Interviewer: The target is a peptidylprolyl isomerase from Burkholderiales: MRHRIQCPRAAAACTAAVLLCACTSTSPQVTDDEVRREYDRVVAQAYSGKEYDVRHILVQTRGQAEAGLRRIKSGEPFAQVAMDLSADPGSNQNGGELGWILPDHFVPEFSRAMVSLDPSGMTAEPVPTRFGWHIIEVTRVRNPSPPPFDEVKDRLAERLRQGKARSPANVPR

The starting minibinder is: EEEDEEFEVDEEFLGKYFGEEFLEKVRKKLKENEKKGKKKGKLTLKEFQEVFKDHPLYGEMDRSSMRVFLLRYFLSR

Computed backbone of the complex, before any changes:
């Protein structure tokens, strides 16, 4: 004959052991609320503005940039002119593509020209920076699309734990 | 030294956005860190700023902007 399960008394003993460990520990812990708040903070900082799908051509002189603009305006594909002329090794072999970027990622002169363009727009005149002269095209603009919380919550929690463990006693900032 | 935030390095991402020259600088720094016994495959925020400082587009990111940039990558993986 099956007797009553005695789990409640064993559970109480286990609870007391857990409570004892909790009472003696000051180690950092990360709650679900802390992880959610950090996610919201990062999204507010990193996903607060529009994102720009951008191509560019970097050349050394204004005259070179003006020649590149004339080629594009006459019907040559932007990507071909970028491959022919651009001095930016990070993008020239990919048709000048920089991908989806934020305004704060780049030097101010570039960023100001970029955000002034409509989708599918290109700079009417070469844009100077300390690196040379740019032709900039914005192909698309989108609202930010952060990854869903559930996809990143475990990694974010681990990152928060590591931050607390590094400086639990030294840095209440 | 360990005061600074660490970020994992993804060579496919860095090669795509920054080119092979900057990727080689990252690899060199990672090898130096492994010789010092630091965690494999990570750079600190300061180390990322050092590698990027000469980049023709990203080289003027301050620490806060670099952190935001790296966090977007971290969250997008």
């Amino acid at each position: 004959m099956r007797h009553r399960i005695q789990c409640p008394r064993a559970a109480a003993a286990c609870t007391a052991a857990v409570l004892l460990c909790a009472c003696t520990s000051t180690s950092p812990q990360v709650t679900d609320d802390e992880v959610r708040r950090e996610y919201d903070r990062v999204v507010a900082q990193a996903y607060s503005g529009k994102e720009y799908d951008v191509r560019h051509i970097l050349v050394q002189t204004r005259g070179q940039a003006e020649a590149g603009l004339r080629r594009i305006k006459s019907g040559e594909p932007f990507a071909q002119v970028a491959m022919d002329l651009s001095a930016d090794p990070g993008s020239n072999q990919n048709g000048g593509e920089l991908g989806w970027i934020l305004p704060d990622h780049f030097v101010p002169e570039f960023s100001r020209a970029m955000v002034s363009l409509d989708p599918s727009g290109m700079t009417a005149e070469p844009v100077p920076t300390r690196f040379g002269w740019h032709i900039i095209e914005v192909t698309r603009v989108r609202n930010p699309s952060p990854p869903p919380f559930d996809e990143v919550k475990d990694r974010l929690a681990e990152r928060l734990r590591q931050g607390k463990a590094r400086s639990p006693a030294n840095v209440p900032r | 030294e360990e005061e600074d935030e660490e970020f994992e390095v993804d060579e496919e991402f860095l090669g795509k956005y920054f080119g092979e020259e900057f990727l080689e600088k990252v690899r060199k720094k990672l090898k130096e860190n492994e010789k010092k016994g630091k965690k494999k495959g990570k750079l600190t925020l300061k180390e990322f700023q050092e590698v990027f400082k000469d980049h023709p587009l990203y080289g003027e990111m301050d620490r806060s902007s670099m952190r935001v940039f790296l966090l977007r990558y971290f969250l997008s993986r």

Designer: Every structure and binding effect here is computed, with nothing measured experimentally.

Interviewer: What does Arg77→Gln do at the binder's C-terminus?

Designer: It is predicted to boost binding, and this variant becomes the parent. Arg77 sits near the target's Arg155, which glutamine only grazes, so the gain probably comes from relieving charge repulsion.

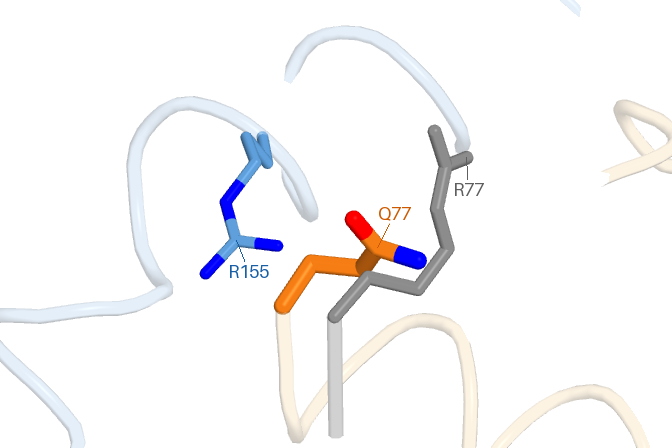
Arg77→Gln beside target Arg155, with the old side chain gray, the new one orange and target residues blue. Dashes in these pictures mark polar contacts in a single prediction; the text follows the consensus of the predictions, so the two can differ.

Interviewer: And Lys39→Glu + Ser65→Gln?

Designer: Predicted binding is unchanged, so the parent stays. Loop residue Glu39 gains a salt bridge to target Arg166. In helix 4, Gln65 rests against target Asp104 and hydrogen-bonds to its backbone, where serine hardly reaches. These added contacts bring no evident benefit.

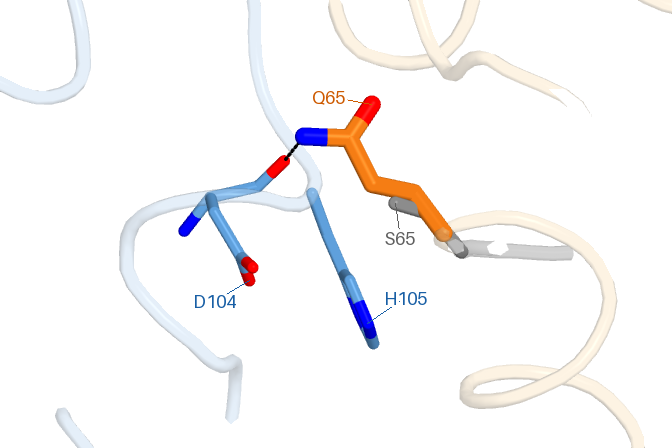
Ser65→Gln with target Asp104 and His105.

Interviewer: What about Tyr17→Lys + Lys39→Glu?

Designer: Predicted binding is improved, and both are kept. In helix 1, Tyr17 only brushes target Leu98, Trp100 and Ile101, whereas lysine hydrogen-bonds to the Leu98 backbone. Glu39 has no stable partner here. The new bond may help, but neither mutation is tested alone.

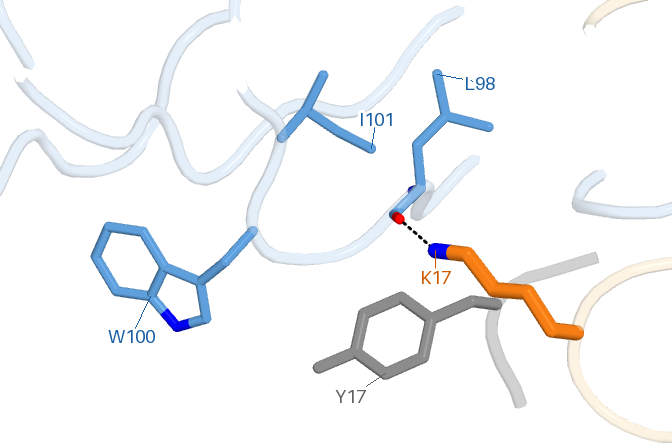
Tyr17→Lys with target Leu98, Trp100 and Ile101.

Interviewer: How does Met61→Leu + Arg72→Glu fare?

Designer: It is predicted to diminish binding and is dropped. Either residue at loop position 61 touches target His105. Arg72, in helix 4, forms a salt bridge with target Glu51 and a hydrogen bond to the target's Ala46 backbone. Glutamate loses both and puts negative charge beside Glu51, a plausible cost, though Leu61 may contribute.

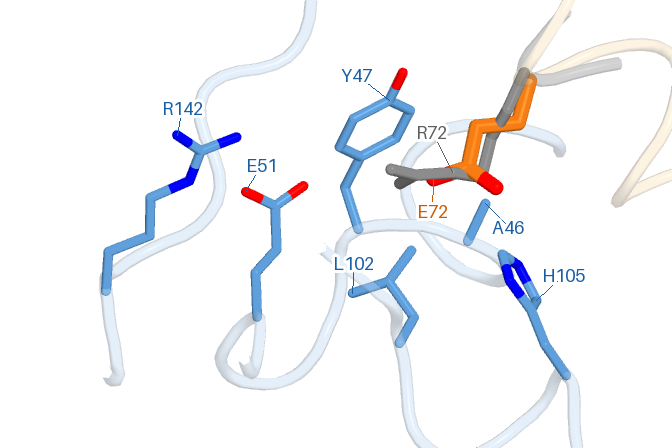
Arg72→Glu with target Ala46, Tyr47, Glu51 and Arg142.

Interviewer: And Glu3→Asp + Gln77→Lys, near the binder's ends?

Designer: The pair is predicted to be neutral and is not kept. Before and after, position 3 only skims target Arg166, and position 77 target Arg155. Such glancing contacts probably count for little.

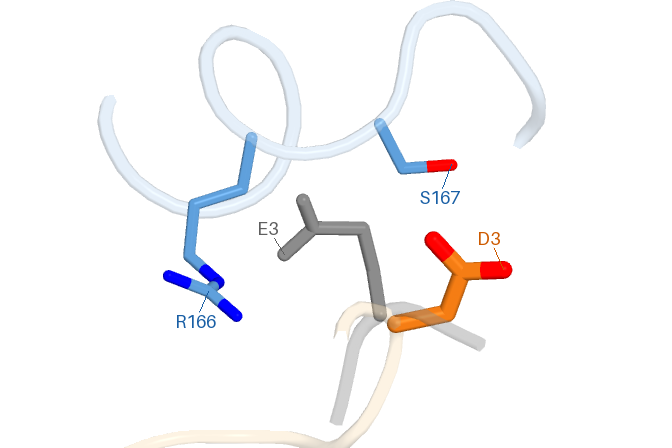
Glu3→Asp near target Arg166 and Ser167.

Interviewer: What happens with Glu6→Asp + Leu57→Gly?

Designer: Predicted binding is about the same, so the parent stands. In strand 1, aspartate preserves the salt bridge to target Arg166. Glycine gives up leucine's packing against target His56 and Phe106, but its loop gains backbone hydrogen bonds to target Val107 and Arg130, which may compensate.

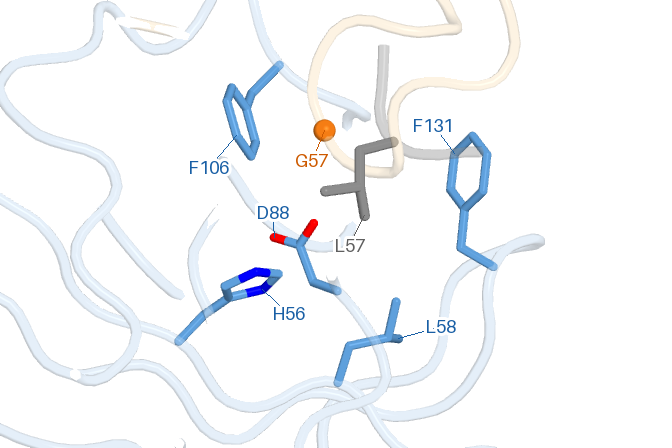
Leu57→Gly with target His56, Leu58, Phe106 and Phe131.

Interviewer: And Gly59→Ala + Glu60→Asp, in that same loop?

Designer: Predicted binding is greatly improved, and both enter the parent. Alanine's methyl group meets target Phe131, where glycine has no lasting contact. The shorter aspartate retains the salt bridge to target Arg130 and the contact with Val107, and adds Pro108. Binder Pro56 and Tyr58 also gain packing. The loop seems to fit more snugly, though the credit cannot be divided.

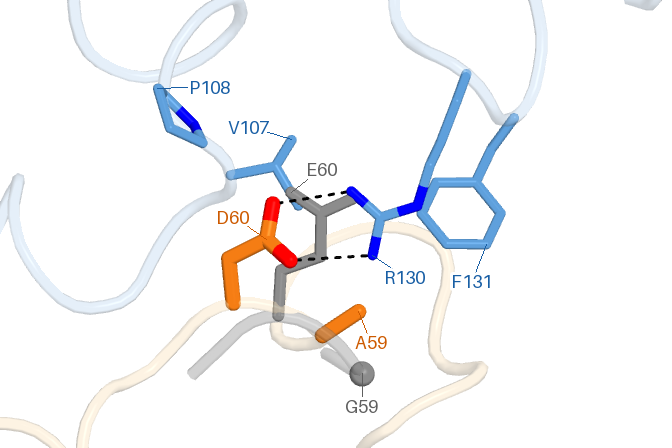
Gly59→Ala + Glu60→Asp with target Val107, Pro108, Arg130 and Phe131.

Interviewer: What comes of Leu57→Met + Arg72→Trp?

Designer: It is predicted to be strongly deleterious and is discarded. Methionine still touches target Phe106 and Phe110 but loses His56 and Leu98. Tryptophan lies against target Ala46, Tyr47 and Leu102, yet lacks arginine's Glu51 salt bridge and Ala46 hydrogen bond. Either set of losses could be responsible.

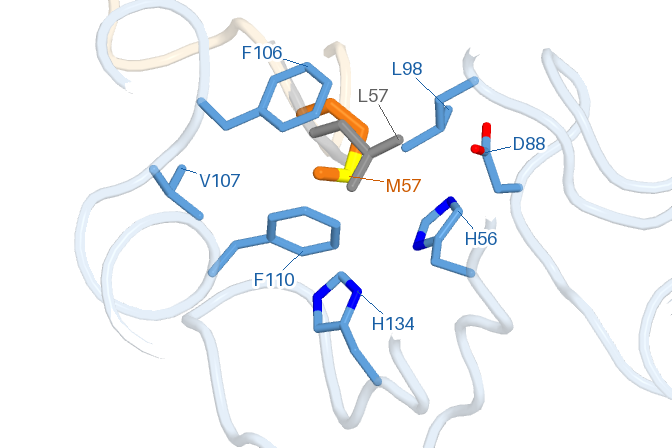
Leu57→Met with target His56, Leu98, Phe106 and Phe110.

Interviewer: And Met61→Gln by itself?

Designer: Predicted binding is reduced, so methionine stays. Glutamine adds a hydrogen bond to target His105, but binder Tyr58 loses contact with that histidine, and binder Asp60 with target Val107 and Pro108. The polar bond apparently cannot repay the disturbed packing.

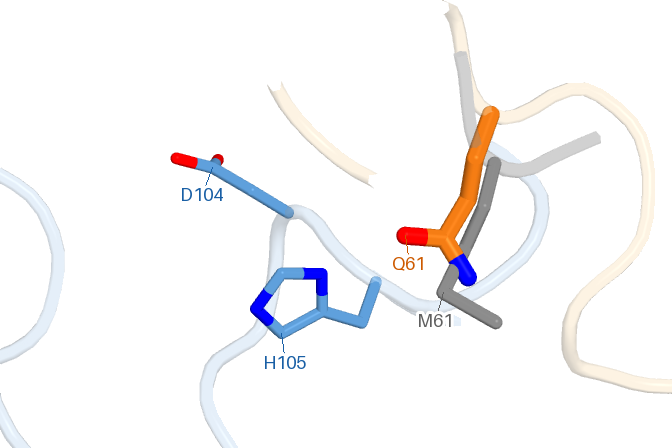
Met61→Gln with target Asp104 and His105.

Interviewer: How about Gly15→Lys + Arg63→Ala + Ser65→Gln?

Designer: Together they are predicted to be beneficial, and all carry forward. Position 15 in helix 1 and position 63 in helix 4 have no persistent target contact, before or after. Gln65 keeps serine's backbone hydrogen bond to target His105 and adds packing against Asp104. That may help, but the same mutation appears in an earlier neutral variant, so the cause is uncertain.

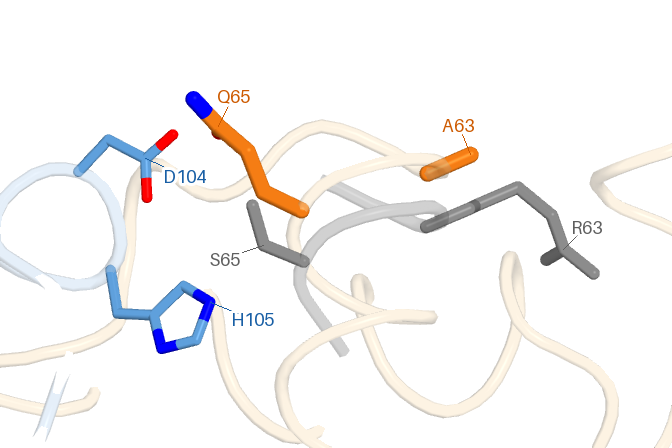
Arg63→Ala + Ser65→Gln with target Asp104 and His105.

Interviewer: What does Lys53→Ile + Phe74→Trp do?

Designer: It leaves predicted binding unchanged and is set aside. Position 53, in helix 3, stays at the fringe near target Arg130. In helix 4, either aromatic ring lies against target Arg155 and Arg159. Tryptophan also reaches target Leu156, but binder Leu75 loses target Val42, perhaps an even trade.

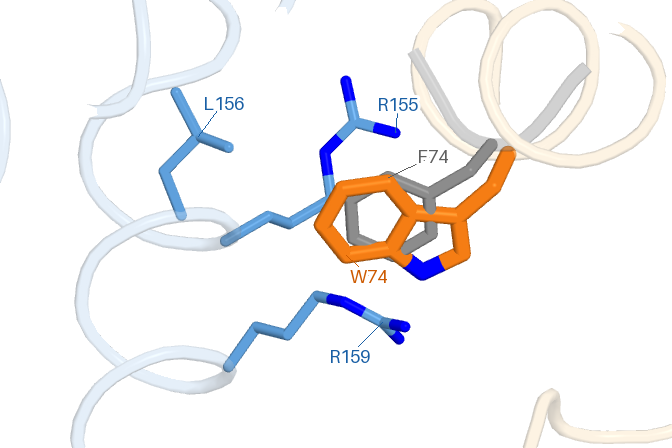
Phe74→Trp with target Arg155, Leu156 and Arg159.

Interviewer: And Glu6→Val + Glu21→Gln + Ser64→Lys?

Designer: These are predicted to be neutral together, and none is kept. Valine replaces the salt bridge to target Arg166 with packing, while the backbone hydrogen bond to target Arg159 persists. Binder Gln21 and Lys64 find no regular partner. That salt bridge seems dispensable.

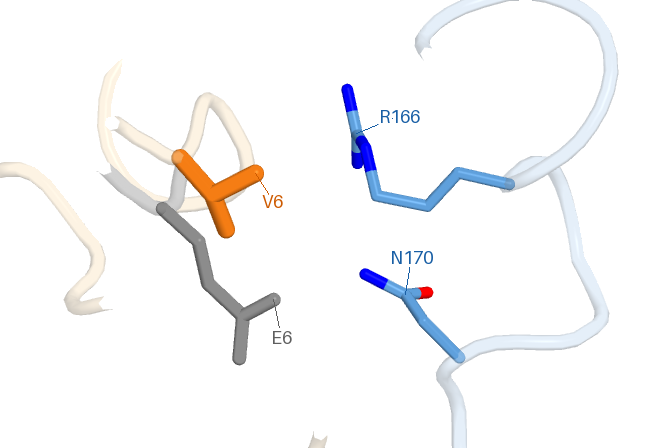
Glu6→Val with target Arg166 and Asn170.

Interviewer: What about Pro56→Glu?

Designer: It is predicted to diminish binding sharply, so proline remains. Both side chains contact target Leu58 and Phe131, but glutamate brings negative charge near target Asp88, and binder Asp60 loses target Val107. Repulsion and the loss of proline's rigidity in the loop are both plausible causes.

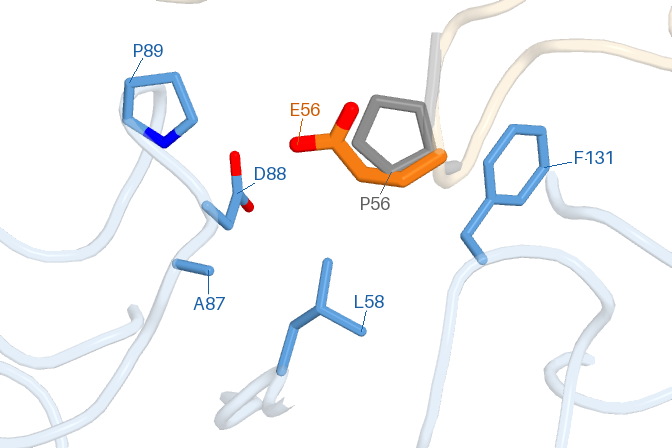
Pro56→Glu with target Leu58, Asp88 and Phe131.

Interviewer: How does Phe7→Gln + Lys17→Arg + Ala59→Leu fare?

Designer: Predicted binding is greatly reduced, and the parent is retained. There, Phe7 leans on target Arg159, Lys17 bonds to target Leu98, and Ala59 meets target Phe131. The variant cannot be placed reliably, so its contacts are unknown. Leucine might crowd the loop, but that is conjecture.

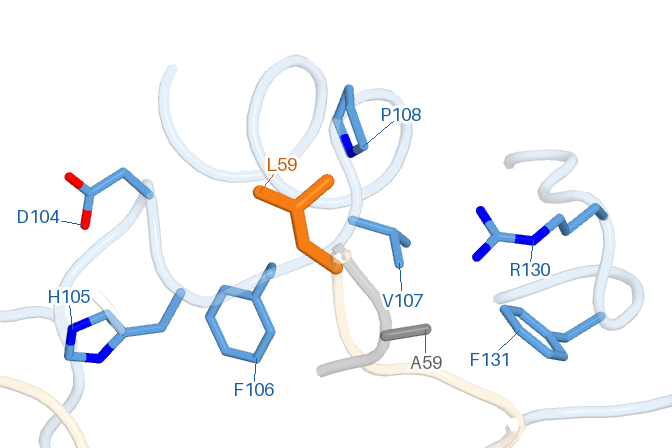
Ala59→Leu, laid onto the parent's pose, with target Val107, Arg130 and Phe131.

Interviewer: And Lys53→Met + Leu57→Ile + Ala59→Glu?

Designer: This is predicted to be highly deleterious and is dropped. Again, no dependable binding arrangement emerges. In the parent, Lys53 is peripheral, while Leu57 and Ala59 sit against the target's aromatic rings. Isoleucine's branching or glutamate's size and charge might fit poorly there, but the effects cannot be separated.

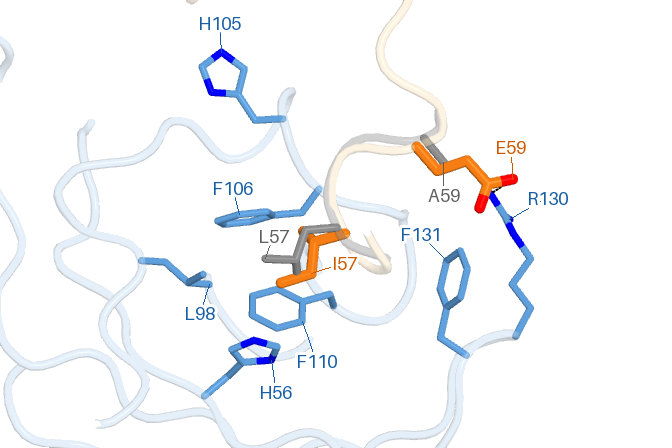
Leu57→Ile + Ala59→Glu with target His56, Phe106, Phe110 and Phe131.

Interviewer: What does Val26→Ala + Lys36→Glu do?

Designer: Predicted binding is unchanged, and neither is adopted. Both positions lie in helix 2 without sustained target contact, which probably explains the result.

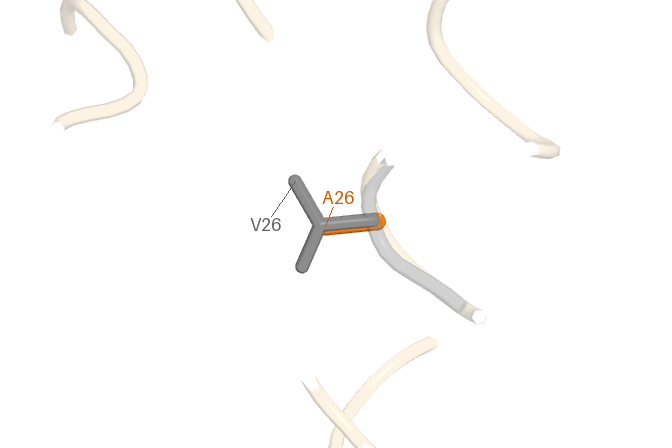
Val26→Ala, with no target residue close enough to draw.

Interviewer: Which design is best overall?

Designer: The one carrying Gly15→Lys + Tyr17→Lys + Lys39→Glu + Gly59→Ala + Glu60→Asp + Arg63→Ala + Ser65→Gln + Arg77→Gln. Its predicted binding is greatly improved over the start, and its interface is confidently modelled. Its sequence is: EEEDEEFEVDEEFLKKKFGEEFLEKVRKKLKENEKKGKEKGKLTLKEFQEVFKDHPLYADMDASQMRVFLLRYFLSQ

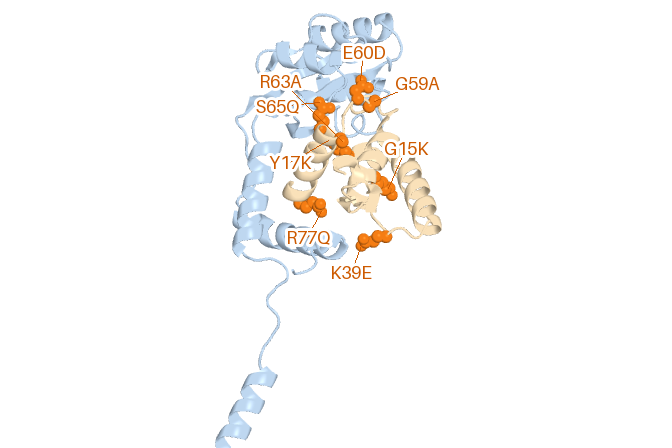
The final complex, with the target pale blue, the binder pale orange and side chains that differ from the start as orange spheres.

Interviewer: What does this target want from a binder?

Designer: The predictions favor a closely fitted binder loop: Pro56 against target Leu58 and Phe131, a small Ala59 against Phe131, an acidic Asp60 paired with target Arg130, and a nonpolar Met61 on target His105. Leu57 occupies the target's hydrophobic patch around Phe106, although one variant tolerates glycine there.

In helix 4, they favor Arg72 paired with target Glu51, an aromatic residue at 74 against target Arg155 and Arg159, and possibly Gln65 beside target Asp104. Binder Val68, Phe69, Leu71 and Leu75 supply nonpolar packing, though no variant tests them. Elsewhere, Lys17 offers a hydrogen bond to the target's Leu98 backbone, and glutamine is preferred over arginine at 77.

The predictions argue against glutamate at binder position 56 and glutamine at 61. Less certainly, because those mutations come in combinations, they also discourage replacing Arg72 or putting a large side chain at 59. An added hydrogen bond or salt bridge does not guarantee better predicted binding, especially when it costs nearby packing.